Mutating a nanobody against RNA polymerase subunit Rpo11

The target is Rpo11, a subunit of the DNA-directed RNA polymerase of a Nitrososphaeria archaeon; the sequence used here may cover only one domain. The site is mostly a face of beta strands, mixing hydrophobic and charged side chains, together with an adjoining loop. The binder is a 122-residue nanobody (VHH).

Target sequence: MKLNVVKERDDYIELIIKDEDQSVLDALSEVLQKMQGVEYAGHALLHPLTGEIRLIVKTKSQEIKAREALLKALEELADITDKLKSYIEAL

Starting nanobody: QVQLQESGGGLVQAGGSLRLSCAASGTISVINYMGWYRQAPGKERELVAGIEDDGRTKYADSVKGRFTISRDNAKNTVYLQMNSLKPEDTAVYYCAVLGFDSSRRNTLDLYWGQGTQVTVSS

Here is the predicted structure of the unmutated complex.
């Protein structure tokens, strides 16, 4: 996975991501879209042949900063996977 | 629904000029990147020029100095001025718009126009 920041301000973060499966980003986008203080968030493949995925998060900065929203969403995904692992271990 | 309306293609002699336009309308709520791509018969679709919402541009090497991309954010429209056209510029030209669709829970996607034929005769 390769990551470049295109733009960042308190209420906005835009990334270019390469060498990553869209399914991971699907889950991340869904968490962000449901999060309080997020105005819009999503990812899309910019060009099929380049493999560049653009990830965009816009927030109401008085509620949550865009970087904070992204990090919180990543933590929620990590928690989900930890819970699943615990259930599997308890079988 | 997101709609892209392309115009400005056609037949032109080598050395001539054309100006392509693409207007985005419908349920597109936030537009980010806009670009022009082209596809000649038997070839893969390739980037011609792209423009960011802040005006930064990128061009394929084969068109630098001859083509100019621009956008009008008030009209959600992207333009391609094509000068000094060559027969090798013959292709179907597609506009592409990266944006959020309010009718689909503000899903981000790359939307494509129907394509417009540009033919450059020698």
């Amino acid at each position: 996975m390769k990551l470049n920041v295109v733009k960042e301000r308190d209420d906005y973060i835009e990334l270019i991501i390469k060498d990553e499966d869209q399914s991971v980003l699907d889950a991340l986008s869904e968490v962000l879209q449901k999060m309080q203080g997020v105005e819009y968030a999503g990812h899309a493949l910019l060009h099929p042949l380049t493999g560049e995925i653009r990830l965009i998060v816009k927030t109401k900065s008085q509620e949550i900063k865009a970087r904070e929203a992204l990090l919180k969403a990543l933590e929620e995904l990590a928690d989900i996977t930890d819970k699943l692992k615990s259930y599997i271990e308890a079988l | 629904q997101v709609q892209l309306q392309e115009s400005g293609g056609g037949l032109v002699q080598a050395g001539g000029s054309l100006r392509l336009s693409c207007a985005a309308s419908g349920t597109i709520s936030v537009i980010n990147y806009m670009g022009w791509y082209r596809q000649a018969p038997g070839k893969e679709r390739e980037l011609v020029a792209g423009i960011e919402d802040d005006g930064r541009t990128k061009y394929a090497d084969s068109v630098k100095g001859r083509f100019t991309i621009s956008r009008d954010n008030a009209k959600n429209t992207v333009y391609l001025q094509m000068n000094s056209l060559k027969p090798e510029d013959t292709a179907v030209y597609y506009c592409a718009v990266l944006g959020f669709d309010s009718s689909r829970r503000n899903t981000l996607d790359l939307y494509w126009g129907q394509g417009t034929q540009v033919t450059v005769s020698s």

Residues are numbered sequentially along each chain, not by an antibody scheme. All structures and binding changes here come from computation, and none was measured in the lab.

In the starting model, the nanobody's CDR3 lies across the strands. Its F100 rests against target Y40, A41 and I56, its L108 covers target G42, H43, A44 and I56, and its L98 and L110 meet target L46. From CDR1, V30 touches target Y40, Y33 touches target L46, and N32 hydrogen-bonds to target Y12, E14 and R54. CDR2 supplies salt bridges, from E52 to target R54 and from D53 and D54 to target K7. Framework residues Y37 and E44 reach target H47 and L49.

Every mutation below is in the nanobody. Each variant is built on and compared with the working design, meaning the most favored sequence up to that point.

1. F100L/R105L/L110Y, all in CDR3, is predicted to bind much more weakly. Leucine at 100 keeps target Y40 but no longer reaches A41 or I56, and L105 finds no lasting partner. The larger Y110 spreads over target A44, L45 and L46. Meanwhile, binder Y33 loses target L46, binder L108 loses target H43, and binder N32 loses its hydrogen bond to target R54. The tyrosine may crowd its neighbors, but the three mutations cannot be separated here. The starting sequence remains the working design.

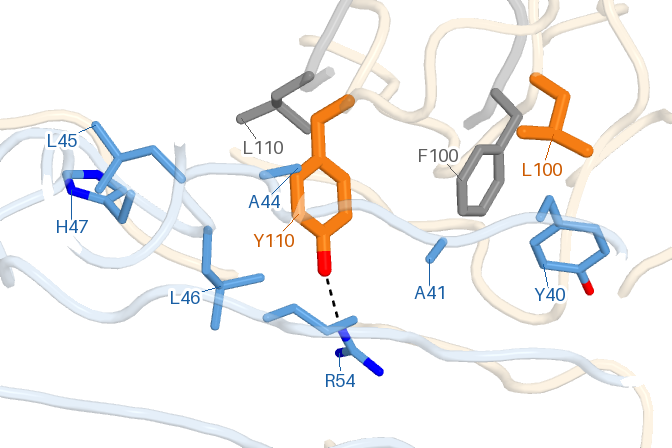
L110Y and F100L near target Y40, A41 and A44 through H47, with old side chains in gray, new ones in orange and target residues in blue. Here and below, any dashes link polar atoms that lie close in one sampled model; the text counts only contacts that most of the models share.

2. Y33F, in CDR1, leaves predicted binding about the same. Without the hydroxyl, the ring only grazes target L46 and R54, while binder Y37 gains a hydrogen bond to the backbone of target L46. The hydroxyl appears dispensable, but removing it brings no clear benefit, and the mutation is not kept.

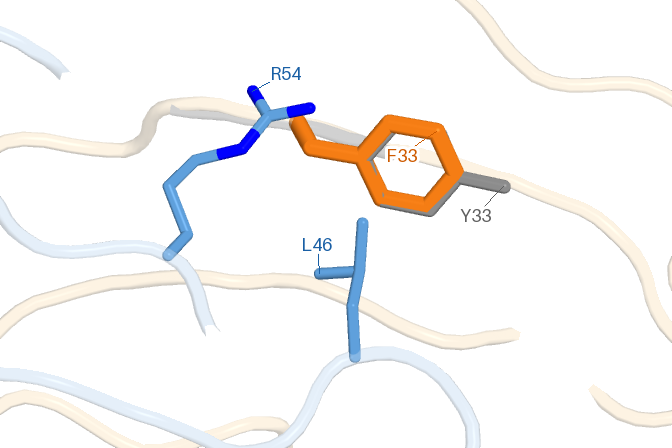
Y33F beside target L46 and R54.

3. R105M, in CDR3, is neutral in the calculation. The arginine only skims target E30 and Q33, whereas methionine settles against target Y40, and binder F100 picks up target G42. A flexible hydrophobic chain suits an aromatic neighbor, yet the extra contact yields no clear gain. The working design stays as it is.

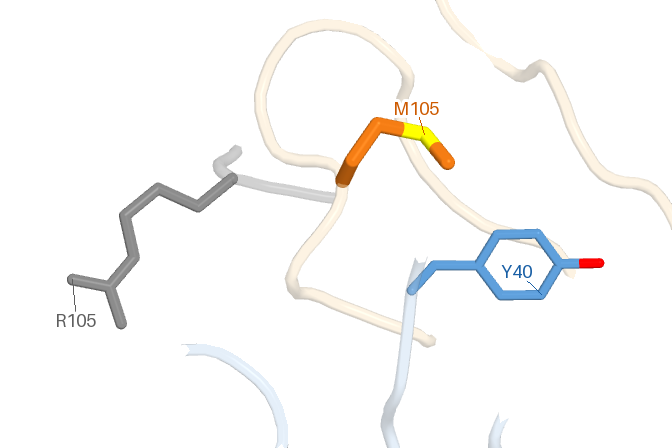
R105M and target Y40, with the old binder superimposed on the new pose.

4. F100V, in CDR3, is predicted to boost binding. Valine keeps target Y40, gives up A41 and I56, and the nanobody shifts on the site. Binder N106 now meets target Q33 and hydrogen-bonds to its backbone, and binder Y37 bonds to the backbone of target L46. The salt bridge from binder D53 to target K7 goes, as does binder L108's contact with target H43, but so does an unfavorable approach of binder R56 to that same lysine. A plausible reading is that the compact, branched valine lets CDR3 seat differently. This becomes the working design.

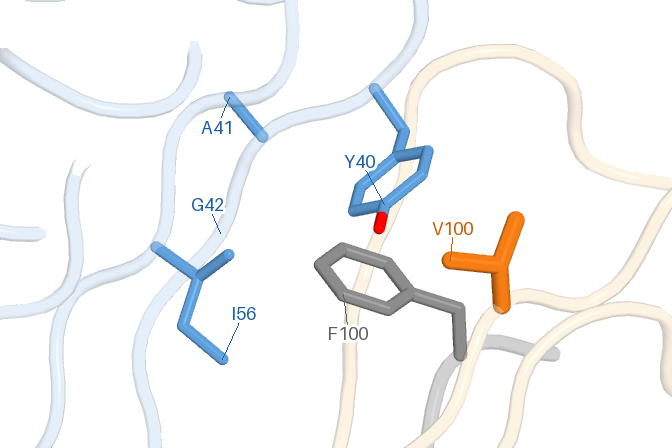
F100V with target Y40, A41, G42 and I56.

5. R56N/T107G/L110R makes the modelled interaction much weaker. Position 56, in CDR2, has no stable target contact before or after. In CDR3, glycine gives up the threonine's close contact with target Q33 and probably loosens the loop. R110 stays against target L46 and hydrogen-bonds to the L45 backbone, but it loses A44 and brings a charge to a hydrophobic patch. Binder R105 also ends up near the like-charged target K34, and the bond from binder N32 to target R54 is lost. Any of these could contribute, and the variant is dropped.

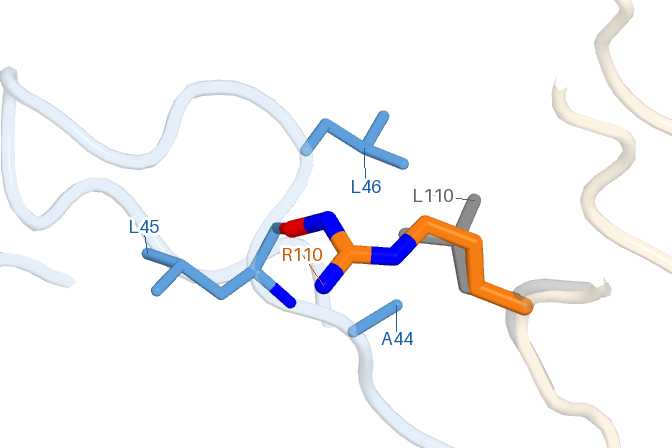
L110R next to target A44, L45 and L46.

6. Y33M/E52I/L98W, with one mutation in each CDR, is disfavored by the calculation. Tryptophan turns the leucine's glancing contacts into broad coverage of target H43, A44, L46, R54 and I56. However, M33 no longer holds target L46, and I52 cannot replace the salt bridge to target R54. Binder L110 also loses target L46, and binder N32 its bond to target R54. The large ring may be gaining its contacts at its neighbors' expense. None of the three is kept.

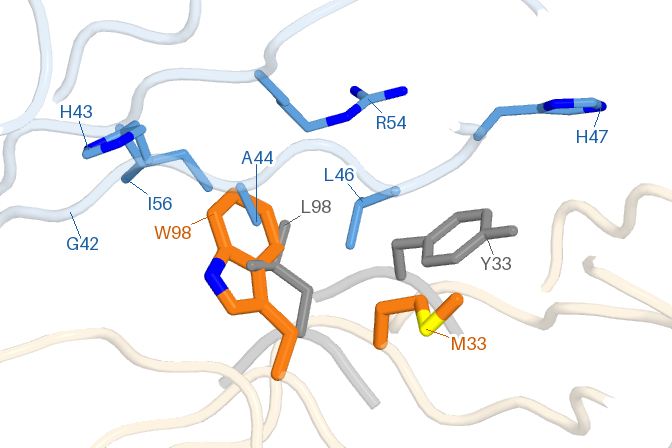
L98W and Y33M among target G42, H43, A44, L46, H47, R54 and I56.

7. D109K, in CDR3, has no clear predicted effect. The aspartate just brushes target H43 and the lysine has no consistent partner, which may be why a charge reversal is tolerated. Binder N106 trades target Q33 for a hydrogen bond to the E39 backbone and contact with Y40. The working design still carries only F100V.

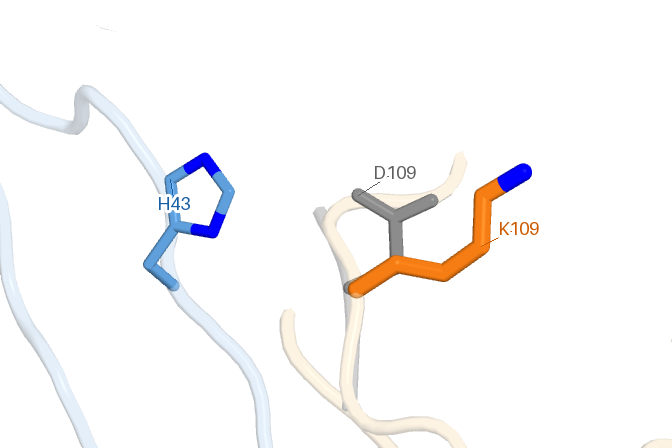
D109K beside target H43.

8. Y33F/D109K/L110M is predicted to bind more tightly. The mutated residues keep much the same partners: F33 lies against target L46, K109 skims target H43, and M110 covers target A44 and L46 as the leucine did. The gains are elsewhere, with binder N106 hydrogen-bonding to the backbone of target V38 and binder framework residue E46 reaching target L49. Y33F and D109K were each neutral alone, so it is tempting to credit the flexible methionine. But L110M is never tested by itself, and the effect may need the combination. All three join the working design.

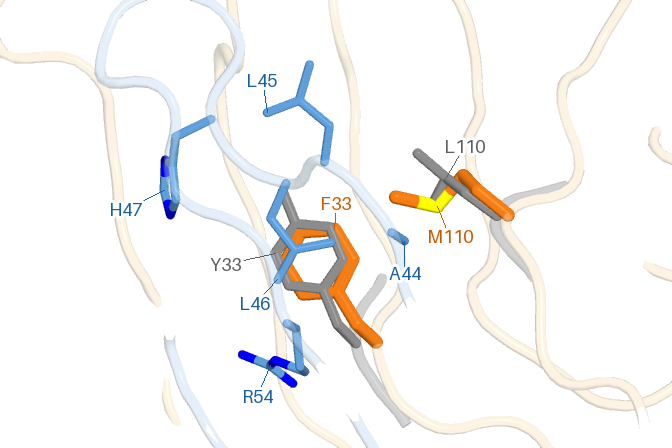
L110M and Y33F with target A44, L45, L46, H47 and R54.

9. T107N, in CDR3, is predicted to diminish binding. Asparagine keeps the contact with target Q33 and adds a hydrogen bond to it, but the neighboring binder N106 loses its bond to the backbone of target V38. Threonine's branched side chain may hold this stretch of loop in a better shape, so that the new bond does not repay the disturbance. T107 stays.

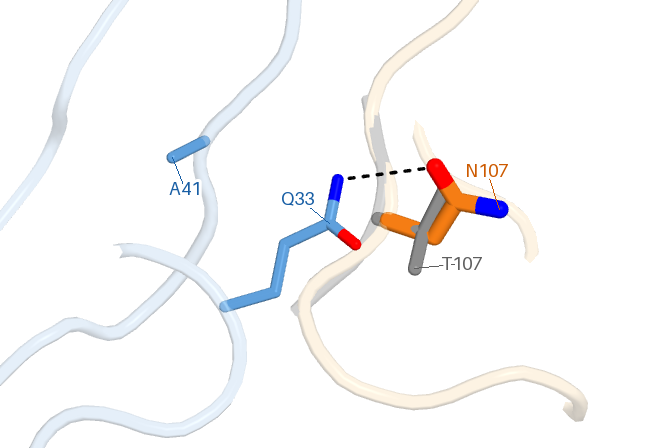
T107N near target Q33 and A41.

10. For V30M/E52D/L98W, the predicted effect is negative. M30 touches target Y40 just as valine does. Aspartate keeps the charge at 52 but, being shorter, fails to bridge to target R54, and binder N32 also loses its bond to that arginine. W98 again spreads from target H43 to I56. New contacts from binder D54 to target K7 and from binder K58 to target H47 are not enough to compensate. Both tryptophan variants also alter position 52, so the ring cannot be blamed alone. The working design is unchanged.

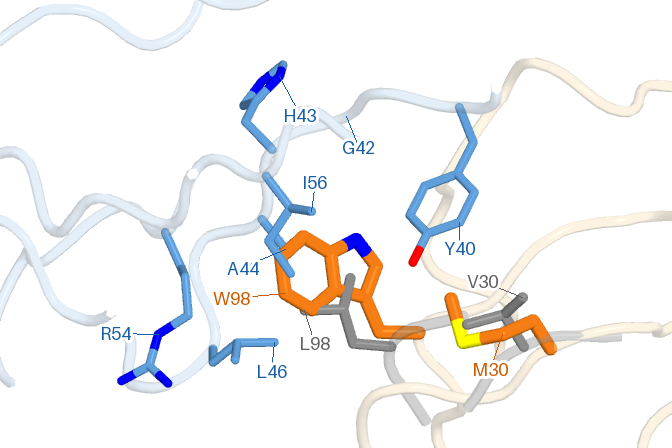
L98W and V30M with target Y40, G42, H43, A44, L46, R54 and I56.

11. E52M, in CDR2, leaves the modelled interaction about as strong as before. Methionine sits loosely by target Y12, E14 and R54, and both the salt bridge and binder N32's hydrogen bond to target R54 disappear. In exchange, binder D54 pairs with target K7 and binder R56 with target E14, although R56 also nears the positive target R54. The charged side of the site seems to accept alternative pairings, so losing the E52 bridge need not by itself explain variants 6 and 10. The mutation is not adopted.

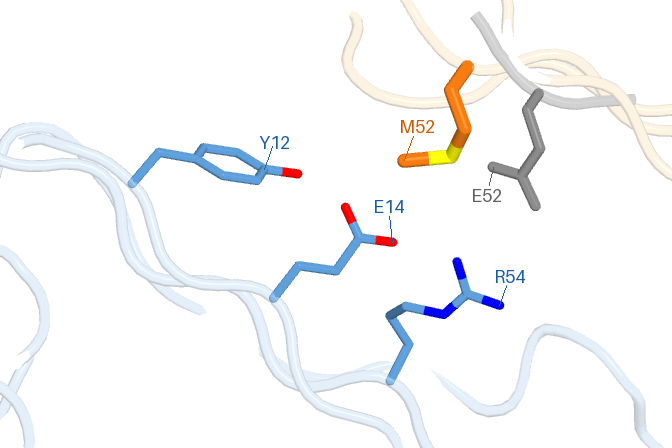
E52M facing target Y12, E14 and R54.

12. V30I/N32D/L108F is strongly disfavored by the calculation. Locally it looks attractive: I30 keeps target Y40, D32 turns a hydrogen bond to target R54 into a salt bridge, and F108 adds contact with target A41 and a backbone hydrogen bond to target H43. But binder N106 loses its bonds to the backbones of target Q33, V38 and A41, gaining only one to E39. The bulkier ring may displace that part of CDR3, and the new negative charge at 32 may sit poorly near target E14. The variant is set aside.

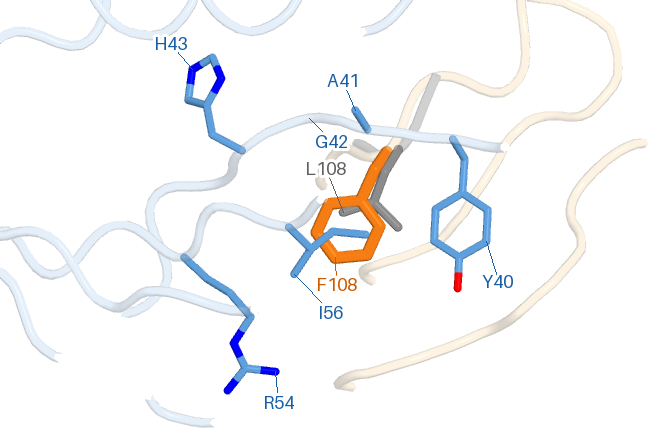
L108F over target Y40, A41, G42, H43, R54 and I56.

13. V100F/N106Y/M110A, all in CDR3, is predicted to bind far more weakly. The restored phenylalanine regains target A41 and I56, and the pose moves. Y106 retains only contact with target Y40, losing the asparagine's hydrogen bonds to the backbones of target Q33, V38 and A41. A110 keeps target L46 but not A44, and binder Y37 loses target P48 and its bond to the target L46 backbone. This fits the idea that the valine-containing pose relies on backbone hydrogen bonds, though the three mutations share the result. None is kept.

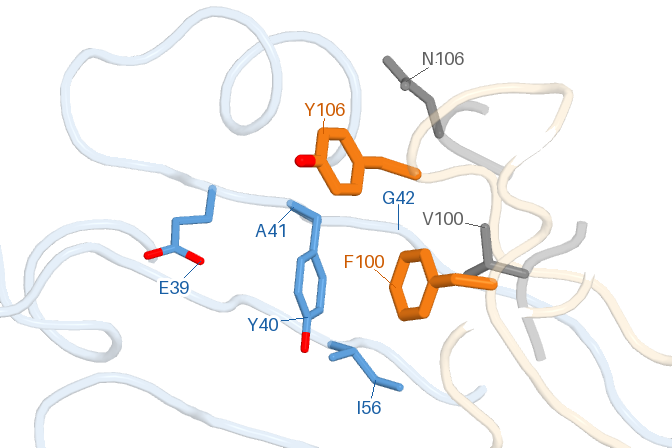
N106Y and V100F with target E39, Y40, A41, G42 and I56, the old binder overlaid on the new pose.

14. With R56S/G99A/R105K, the modelled interaction gets stronger. None of these positions, one in CDR2 and two in CDR3, holds a stable target contact before or after. Binder N106 swaps its hydrogen bond from the backbone of target Q33 to that of E39, and binder M110 lets go of target L46. The contacts do not explain the gain; alanine might stiffen CDR3, but that is a guess. All three are carried into the working design.

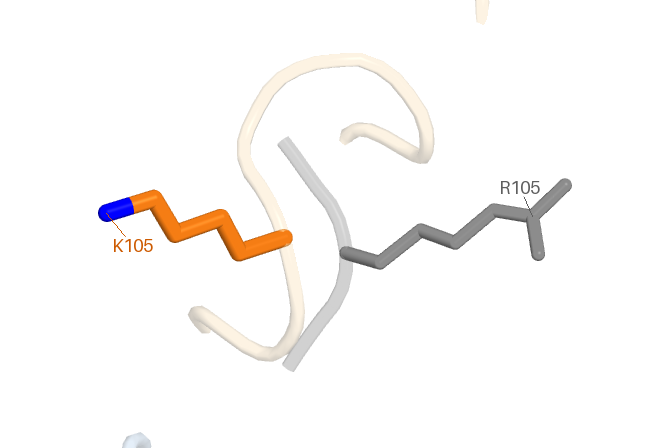
R105K, with no target residue near enough to be drawn.

15. E52D/L98P/N106D is predicted to diminish binding sharply. The model cannot place the nanobody reliably, so there are no new contacts to read. In the working design, E52 bridges to target R54, L98 touches target A44, and N106 hydrogen-bonds to the backbones of target V38, E39 and A41. Proline could distort the base of CDR3, while aspartate at 106 lacks the amide's hydrogen-bond donor and would put a negative charge beside target E39. The variant is discarded.

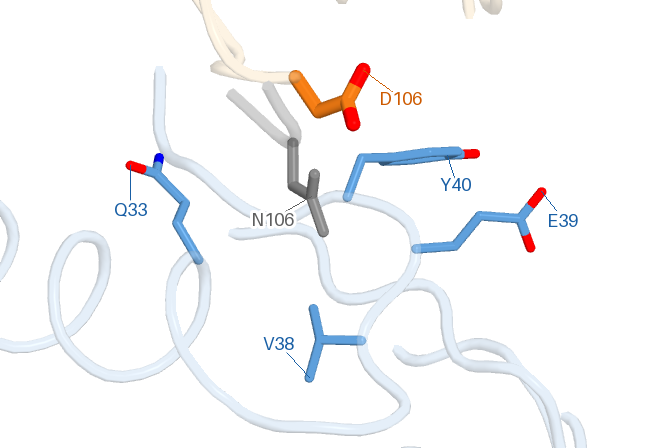
N106D with target Q33, V38, E39 and Y40.

16. L98V/N106L/L108Q, all in CDR3, has a large negative predicted effect. Again no dependable binding arrangement emerges, so the explanation rests on chemistry. Leucine at 106 cannot make side-chain hydrogen bonds to the target backbone, and glutamine at 108 puts a polar group where leucine covered target G42 and I56. The shorter V98 may also fall short of target A44. The working design stands.

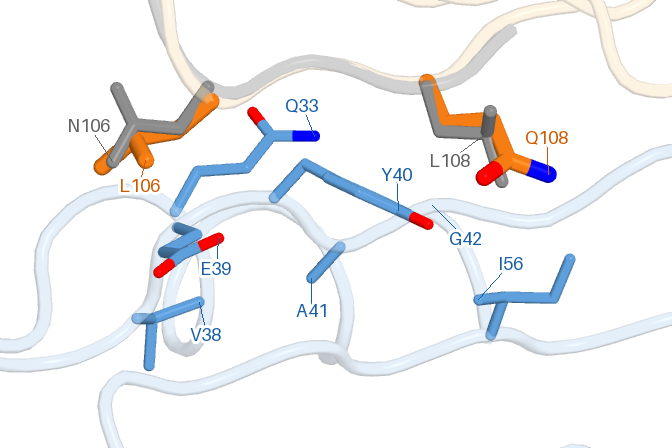
N106L and L108Q with target Q33, V38 through G42, and I56.

17. V30L, in CDR1, makes little difference to predicted binding. Leucine rests against target Y40 as valine does, while binder N32 loses its hydrogen bond to target Y12 and its contact with target I56. The position seems to tolerate a slightly larger hydrophobic residue without profiting from it, and V30 stays.

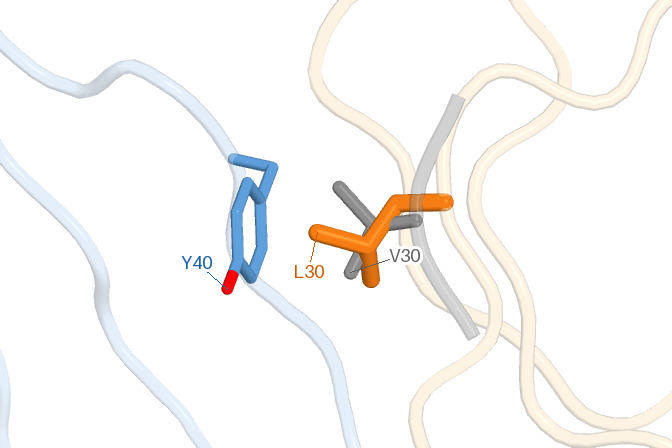
V30L against target Y40.

18. E52Y/N106S/M110L is predicted to bind more weakly. Y52 leans on target R54 in place of the salt bridge, and binder N32 loses its bond to that arginine. L110 touches both target A44 and L46. Serine at 106 keeps the main-chain bond to target A41 but turns to target Q33, abandoning V38, E39 and Y40. It may be too short to do the asparagine's job, although the other mutations could contribute. The variant is not kept.

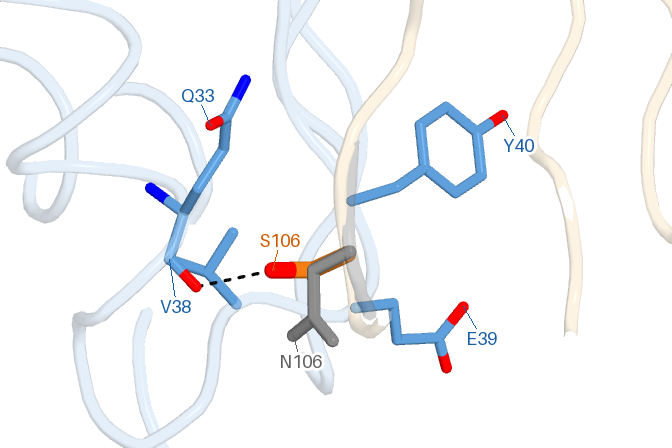
N106S near target Q33, V38, E39 and Y40.

The best design overall is variant 14, which carries Y33F/R56S/G99A/F100V/R105K/D109K/L110M. It is predicted to bind much more tightly than the starting nanobody, and its interface is modelled with confidence.

Final nanobody: QVQLQESGGGLVQAGGSLRLSCAASGTISVINFMGWYRQAPGKERELVAGIEDDGSTKYADSVKGRFTISRDNAKNTVYLQMNSLKPEDTAVYYCAVLAVDSSRKNTLKMYWGQGTQVTVSS

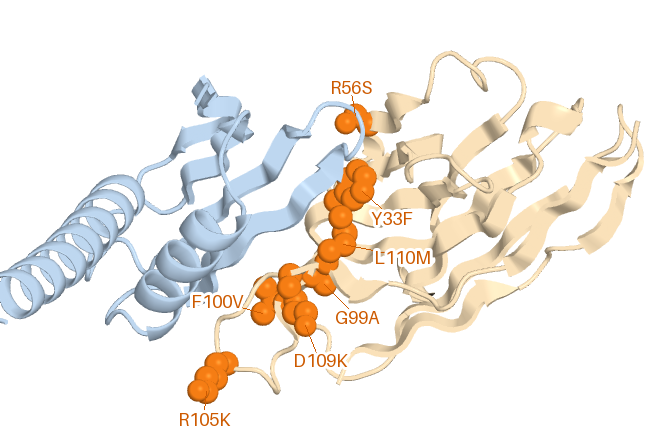
The whole final complex, with the target in pale blue, the binder in pale orange and the side chains that differ from the start as orange spheres.

For this target, the predictions favor a CDR3 that hydrogen-bonds to the exposed backbone from target V38 to A41. Binder N106 bonds to target V38 and E39, and the main chains of binder N106 and L108 both pair with target A41. Asparagine is the preferred residue at 106, as every replacement falls in a disfavored variant, though always alongside other mutations. The clearest single-mutation evidence is for valine over phenylalanine at binder 100, against target Y40, and threonine over asparagine at binder 107, against target Q33.

Around that core, the calculation favors medium-sized hydrophobic side chains on the binder: valine or leucine at 30 for target Y40, leucine at 108 for target G42 and I56, and leucine at 98 and methionine at 110 for target A44. Target L46 is served by an aromatic ring at binder 33 and by framework Y37, which also bonds to its backbone. Other framework residues cover target H47 and L49. On the polar side, binder N32 and E52 engage target R54, but methionine at 52 does about as well, and binder 109 accepts either charge.

The predictions argue against adding bulk just to gain contacts: variants with W98, Y106, F108 or Y110 are all disfavored, as are those with P98, G107, Q108, A110 or R110. Because these come in combinations, they are cautions rather than individual verdicts. A new salt bridge or hydrogen bond is not expected to help if it disturbs the way CDR3 meets the target backbone.